Designing a minibinder against a bacterial AMMECR1 domain-containing protein

Target sequence, possibly a single domain of the protein: MAEAVGTGPAAYLDESQRKSLLGIARRALEGYVGAGKIPSGEEPQGKLAAPGAAFVTLTKKGRLRGCIGYTEAVAPLYKVVQECAVAAATEDPRFPPVSPMELPSLRVEISVLTPLFPIRPEEVEVGRHGLMVAQGRMRGLLLPQVPVEWGWDRETFLDQACVKAGLPPAAWRHGATLRAFTAEVFAEE

Starting minibinder, 64 residues: MVRFYMEDEETGLAIPFDFEEEEIERLINADEETIRRVFREKTGRDSKEALRSFIAFLRARRKQ

Predicted starting complex, target first:
Amino acid sequence: MAEAVGTGPAAYLDESQRKSLLGIARRALEGYVGAGKIPSGEEPQGKLAAPGAAFVTLTKKGRLRGCIGYTEAVAPLYKVVQECAVAAATEDPRFPPVSPMELPSLRVEISVLTPLFPIRPEEVEVGRHGLMVAQGRMRGLLLPQVPVEWGWDRETFLDQACVKAGLPPAAWRHGATLRAFTAEVFAEE
Amino acid sequence: MVRFYMEDEETGLAIPFDFEEEEIERLINADEETIRRVFREKTGRDSKEALRSFIAFLRARRKQ
Repeated sequence: MAEAVGTGPAAYLDESQRKSLLGIARRALEGYVGAGKIPSGEEPQGKLAAPGAAFVTLTKKGRLRGCIGYTEAVAPLYKVVQECAVAAATEDPRFPPVSPMELPSLRVEISVLTPLFPIRPEEVEVGRHGLMVAQGRMRGLLLPQVPVEWGWDRETFLDQACVKAGLPPAAWRHGATLRAFTAEVFAEE
Repeated sequence: MVRFYMEDEETGLAIPFDFEEEEIERLINADEETIRRVFREKTGRDSKEALRSFIAFLRARRKQ
């Protein structure tokens, strides 16, 4: 029996949804850079319309050209991607705004943050999980690449997620709410 | 390069800022005023919340 495409860990978005979201990002990017307007009339359904968080990365000839994200899952995912695509092109302080002439040479990559799920501290994997720590009104979120880039082990990552929330480092040992997420990365061909 | 993500207060967007490894190595043991100056120069921002987080990242990396 042949293994089905996409039989890896339970992916949040399927291939059709990923392709649709890339198209939405591309149209927003080209509309705004070319004419100052994000196209109206995108009407995706399901997960693309549900609250979501994402980063959009633009590369040009294999090199970073812009990268902006939004980490709070309160607006529809497709709108987050539209806004982040435009911001990556025009508001990344590391680069000048993208010109219309650059558009054909850009490659769009999207990193979608999955919904939060409960996790025990011993289950946290550096390099795979992002963390969200909450207690009362205090909240803090760290992306999965952060502990890798900053050279942190698991307990340091947990400590720093608590600090990010405004809590003592050891709060994760003493009843702070701990949730995790992952990032799903896909790009234009 | 070592990347720090800062939320823009007006838009809520997460904006990455890249630091050279050598820059981070110098900042790990620097006093807070030096860190604040470098952070402001790099980011163009004077956010107390973001600076606090950045200092905490540096101190945690020193421990590792």

The site has two neighbouring regions. In one, the binder's second strand pairs with the backbone of target G69, among target F55, I68, Y70, P93 and R94. In the other, side chains from the binder's first strand and its first and third helices gather around target W150, with target V146 and W152 close by. All structures and effects on binding described here come from computational prediction, not from experiment.

Each mutant is compared with the reference, the best design so far, which at first is the starting sequence. Mutations are always in the binder, and target residues are labelled as such.

1. R3Q+I15A+D18N+R61H makes predicted binding much weaker. In the reference, I15 rests against target I68 and P93, D18 forms a salt bridge with target R94, and R3 and R61 hydrogen-bond to the target backbone at W150 and E149, respectively. The mutant cannot be placed reliably, so lost packing and lost polar contacts are only possible causes.

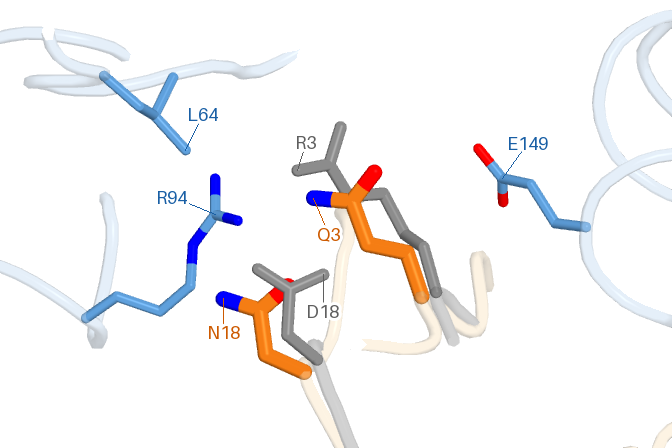
R3Q and D18N overlaid on the reference pose near target L64, R94 and E149, with old side chains gray, new ones orange and target residues blue. Each close-up shows one of several predicted models, with close polar atoms joined by dashes; the text counts only contacts that most of the models share.

2. Y5F+E7I+F54I+R61E is far inferior by the score. It removes the groups through which Y5 and E7 hydrogen-bond to target Q145 and T71, and it alters two side chains lying against target W150. A glutamate at 61 might also be repelled by target E149, but there is no dependable model of the complex to check this.

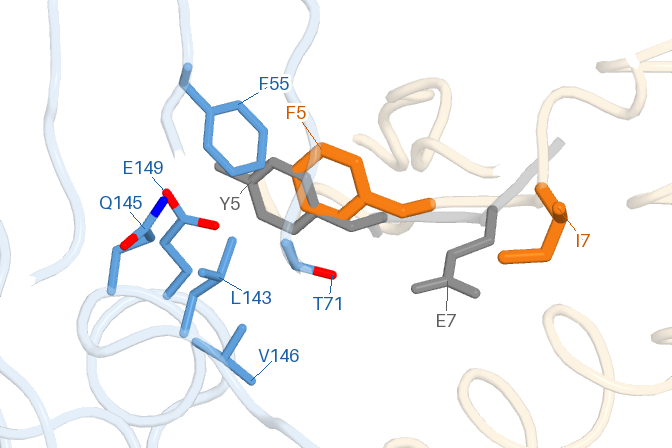
Y5F and E7I on the reference pose, with target F55, T71, L143 and Q145.

3. With D18E+F57S, predicted affinity falls sharply. F57, on the third helix, sits among target L142, V146, W150 and W152. A small, polar serine would probably leave this hydrophobic patch uncovered, although the mutant's position is uncertain and the partner of target R94 changes too.

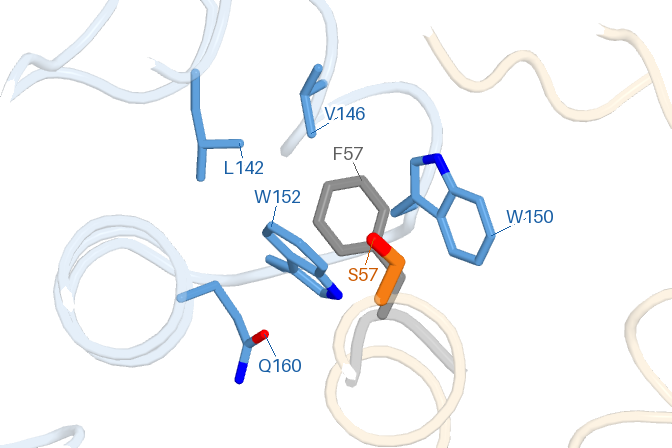
F57S on the reference pose, facing target L142, V146, W150 and W152.

4. R3K+Y5Q+A14H+R52M is predicted to be very harmful. Glutamine gives up the ring that Y5 lays against target F55, L143, Q145 and V146. Histidine may crowd the spot where A14 pairs with target G69, whereas R52 only grazes target V163. No clear binding mode emerges, and the four effects cannot be separated.

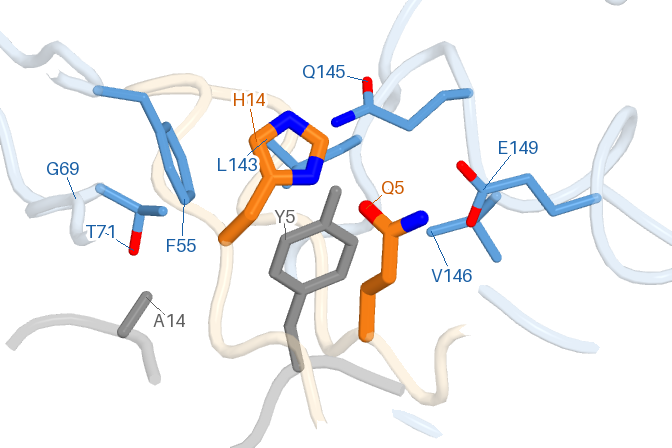
A14H and Y5Q superimposed on the reference pose, near target F55, G69, L143 and Q145.

5. For L13F+A14V+S47D+K48E, predicted binding is far weaker. On the second strand, L13 touches target I68, Y70 and E83, and A14 touches target F55, while S47 and K48 make no lasting contact. Extra bulk on the strand or extra negative charge could be responsible, but the modelled complex is too uncertain to say.

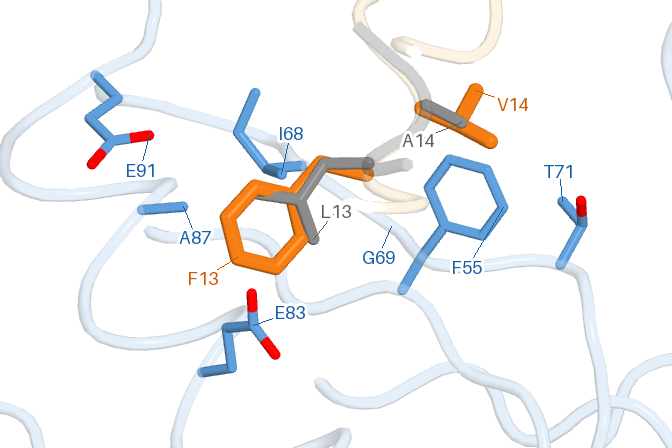
L13F and A14V on the reference pose, beside target F55, I68, G69 and E83.

6. F4G+L13F+P16L+F57W lowers predicted affinity greatly. Glycine removes the side chain that F4 sets against target W150 and may loosen the first strand. P16, which contacts target C67 and R94, loses its rigid ring, and positions 13 and 57 both grow. Without a trustworthy placement, no single cause stands out.

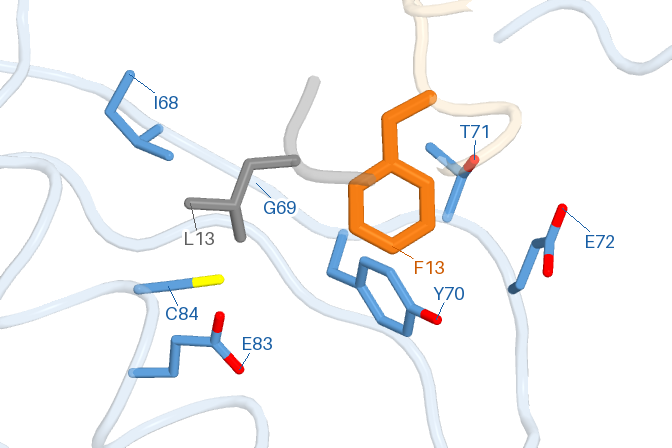
L13F on the reference pose, among target I68, Y70 and E83.

7. By the score, S53G+A60V is greatly inferior. Both positions are on the third helix, where S53 brushes target K164 and A60 lies against target W152 and Q160. Glycine tends to destabilize helices, which is a plausible explanation, but the mutant has no settled pose and neither mutation is tested alone.

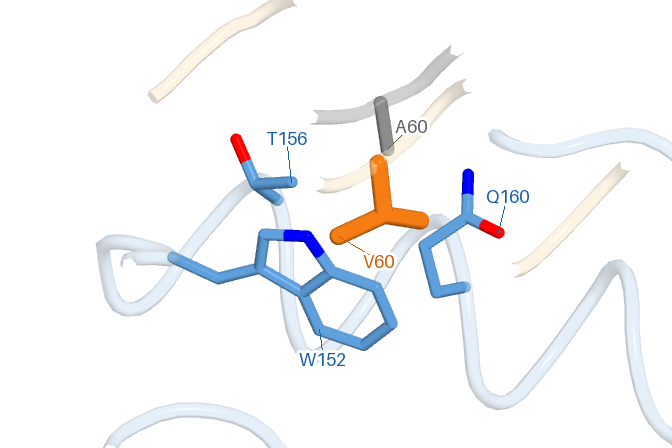
A60V on the reference pose, next to target W152, T156 and Q160.

8. Y5K+R61W weakens predicted binding severely. Lysine brings a charge into the largely hydrophobic surroundings of Y5. Tryptophan is unlikely to reproduce the way R61 runs along target W150 and bonds to the backbone of target E149. Both ideas are inferred from the reference, since the new contacts are unresolved.

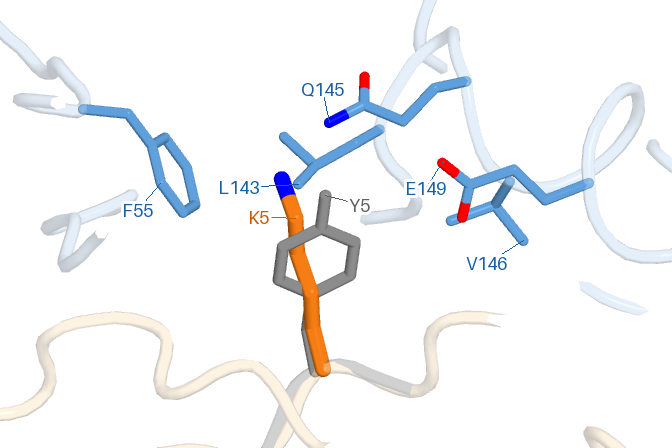
Y5K overlaid on the reference pose, with target F55, L143, Q145 and V146.

9. With R3N+F57W, predicted affinity drops a long way. The hydrogen bond from R3 to target W150 involves backbone and need not depend on arginine. Tryptophan may be too large for the space around F57, a suspicion consistent with mutant 6, though neither mutant isolates it or gives a reliable complex.

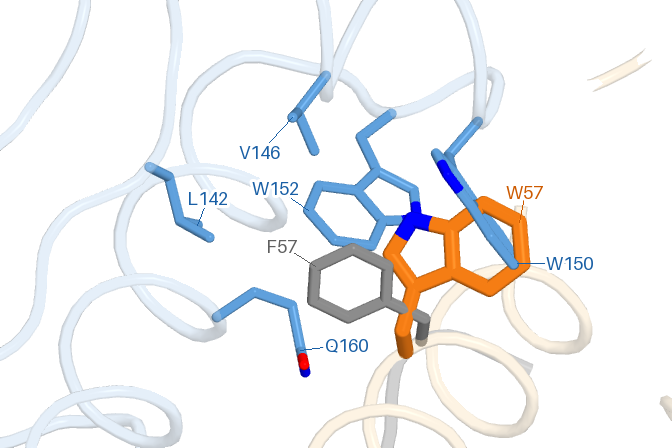
F57W on the reference pose, among target L142, V146, W150 and W152.

10. R3K+A60L is predicted to be strongly harmful. Lysine keeps the positive charge at position 3, while leucine adds considerable bulk where A60 meets target W152 and Q160. Crowding there is possible, but the binder's placement is too doubtful to show it.

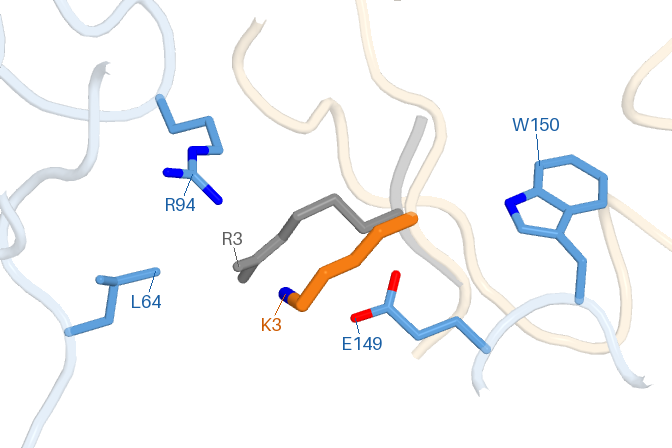
R3K on the reference pose, near target R94, E149 and W150.

11. R3H+G12F gives much weaker predicted binding. G12, on the second strand, only skims target Y70, and phenylalanine could clash there or disfavor a backbone shape that glycine allows. Histidine should ease the repulsion between R3 and target R94, yet no convincing complex results.

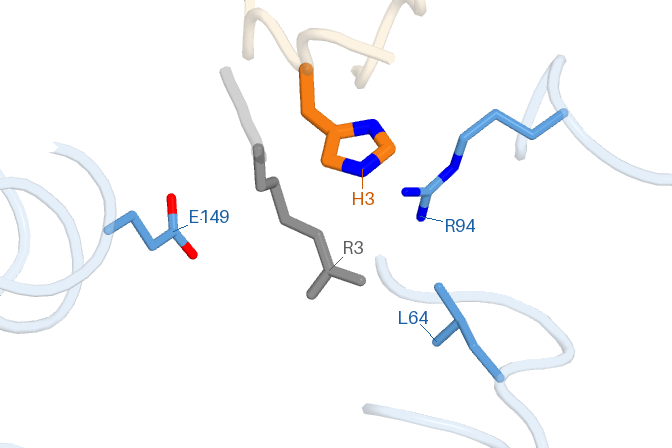
R3H with target L64, R94 and E149.

12. D18Y+Q64H is far inferior by the score. Y18 leans on target L64 in place of the salt bridge to target R94. At the binder's C-terminus, H64 loses the packing on target W152 and T156 and the hydrogen bond to the latter. Elsewhere, F4 leaves target W150 and P16 stops packing against target R94. New first-strand contacts with target Q145 and E149 apparently do not compensate, and the starting design remains the reference.

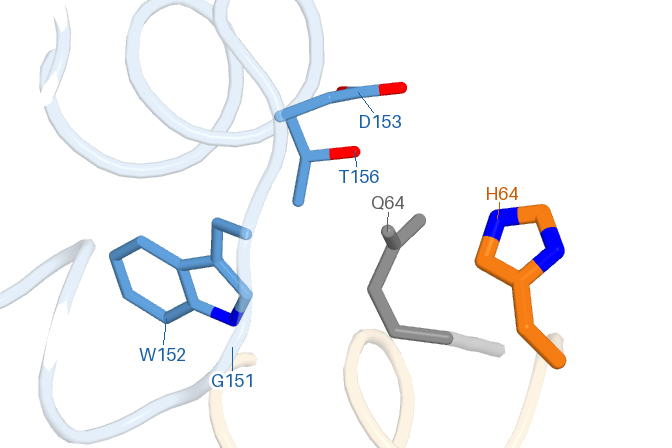
Q64H beside target G151, W152 and T156.

13. With D18E+F57L, predicted affinity rises. L57 keeps contact with target W150 and W152 but not with target L142 or V146, and E18 only grazes target L64 and R94. R3 moves away from the like charge of target R94 into a salt bridge with target E149, which V2 now touches too. This better charge pairing may outweigh the losses, which include F4 on target W150 and F17 on target P93. Mutant 3 differs only in having serine at 57, so leucine is clearly preferred to serine, probably for its hydrophobic surface. Both mutations enter the reference.

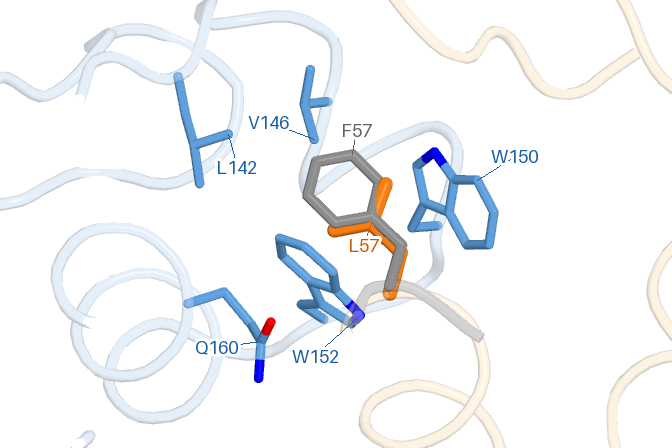
F57L facing target L142, V146, W150 and W152.

14. V2I+L13R is predicted to be helpful. I2 touches target E149 and W150 as valine does. R13 retains the packing on target I68 and Y70, adds a hydrogen bond to that tyrosine, and forms salt bridges with target E83 and E91. Arginine seems to suit a nonpolar surface bordered by acids, since it offers a hydrocarbon stem and a charged tip, although its effect is not isolated. R61 also gains a hydrogen bond to the backbone of target W150. This mutant becomes the reference.

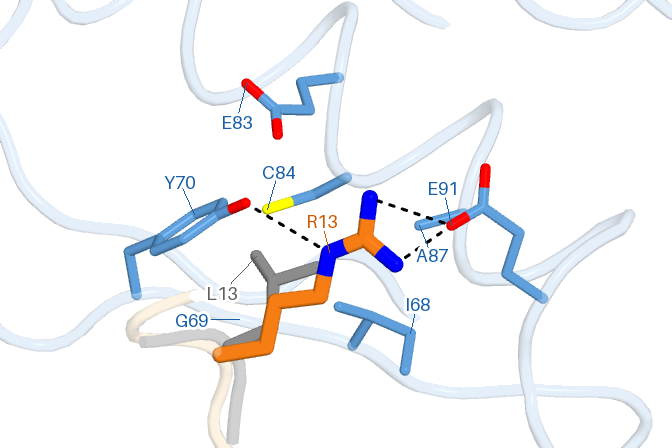
L13R with target I68, Y70, E83 and E91.

15. For A14V+S47N+S53E+A60V, predicted binding is stronger. E53 gains a salt bridge with target K164, a plausible source of the improvement. V14 preserves the contact with target F55 and the backbone pairing with target G69, V60 touches target W152 but no longer target Q160, and N47 makes no stable contact. Elsewhere, I15 reaches target R94 and Q64 bonds to the backbone of target G151, while R13 loses its hydrogen bond to target Y70. A14V and A60V also occur in mutants 5 and 7, which shows that a poor combination does not condemn each of its members. All four mutations are kept.

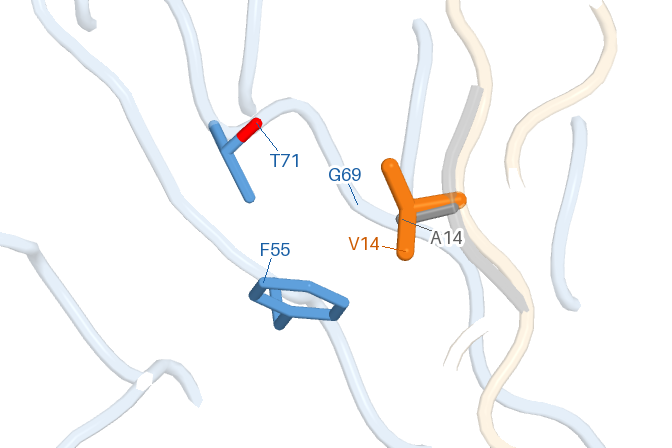
A14V near target F55, G69 and T71.

The best design overall is mutant 15, which carries V2I+L13R+A14V+D18E+S47N+S53E+F57L+A60V relative to the start and has much stronger predicted binding.

Final sequence: MIRFYMEDEETGRVIPFEFEEEEIERLINADEETIRRVFREKTGRDNKEALREFIALLRVRRKQ

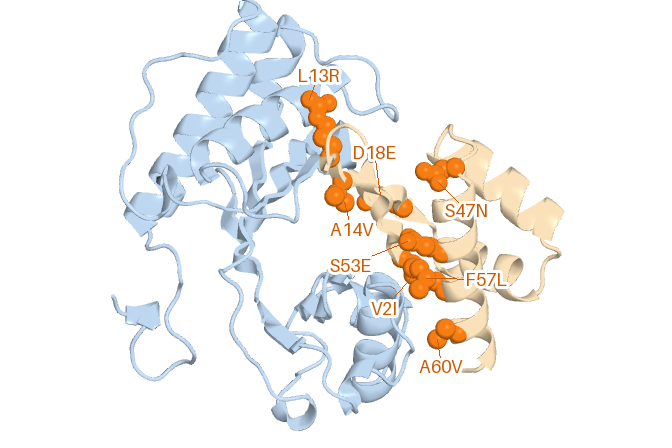
The whole final complex, with the target pale blue, the binder pale orange and side chains that differ from the start as orange spheres.

The predictions favor a binder that covers target W150 and W152 with nonpolar surface, supplied here by I2, I24, F54, L57, L58 and V60, with R61 adding hydrogen bonds to the target backbone. On the strands, the favored design keeps a tyrosine at 5 against target F55, L143, Q145 and V146, a compact residue at 14 paired with target G69, and hydrophobic I15 and P16 against target I68 and C67. Around this core, the predictions favor complementary charges: R3 for target E149, R13 for target E83 and E91, and E53 for target K164. The starting salt bridge from position 18 appears dispensable.

The predictions disfavor combinations that replace R3, Y5 or R61, put serine or tryptophan at 57, introduce glycine at 4 or 53, or place bulky rings at 12 to 14. Because every mutant carries several mutations, these are cautions about combinations and do not prove any one substitution harmful.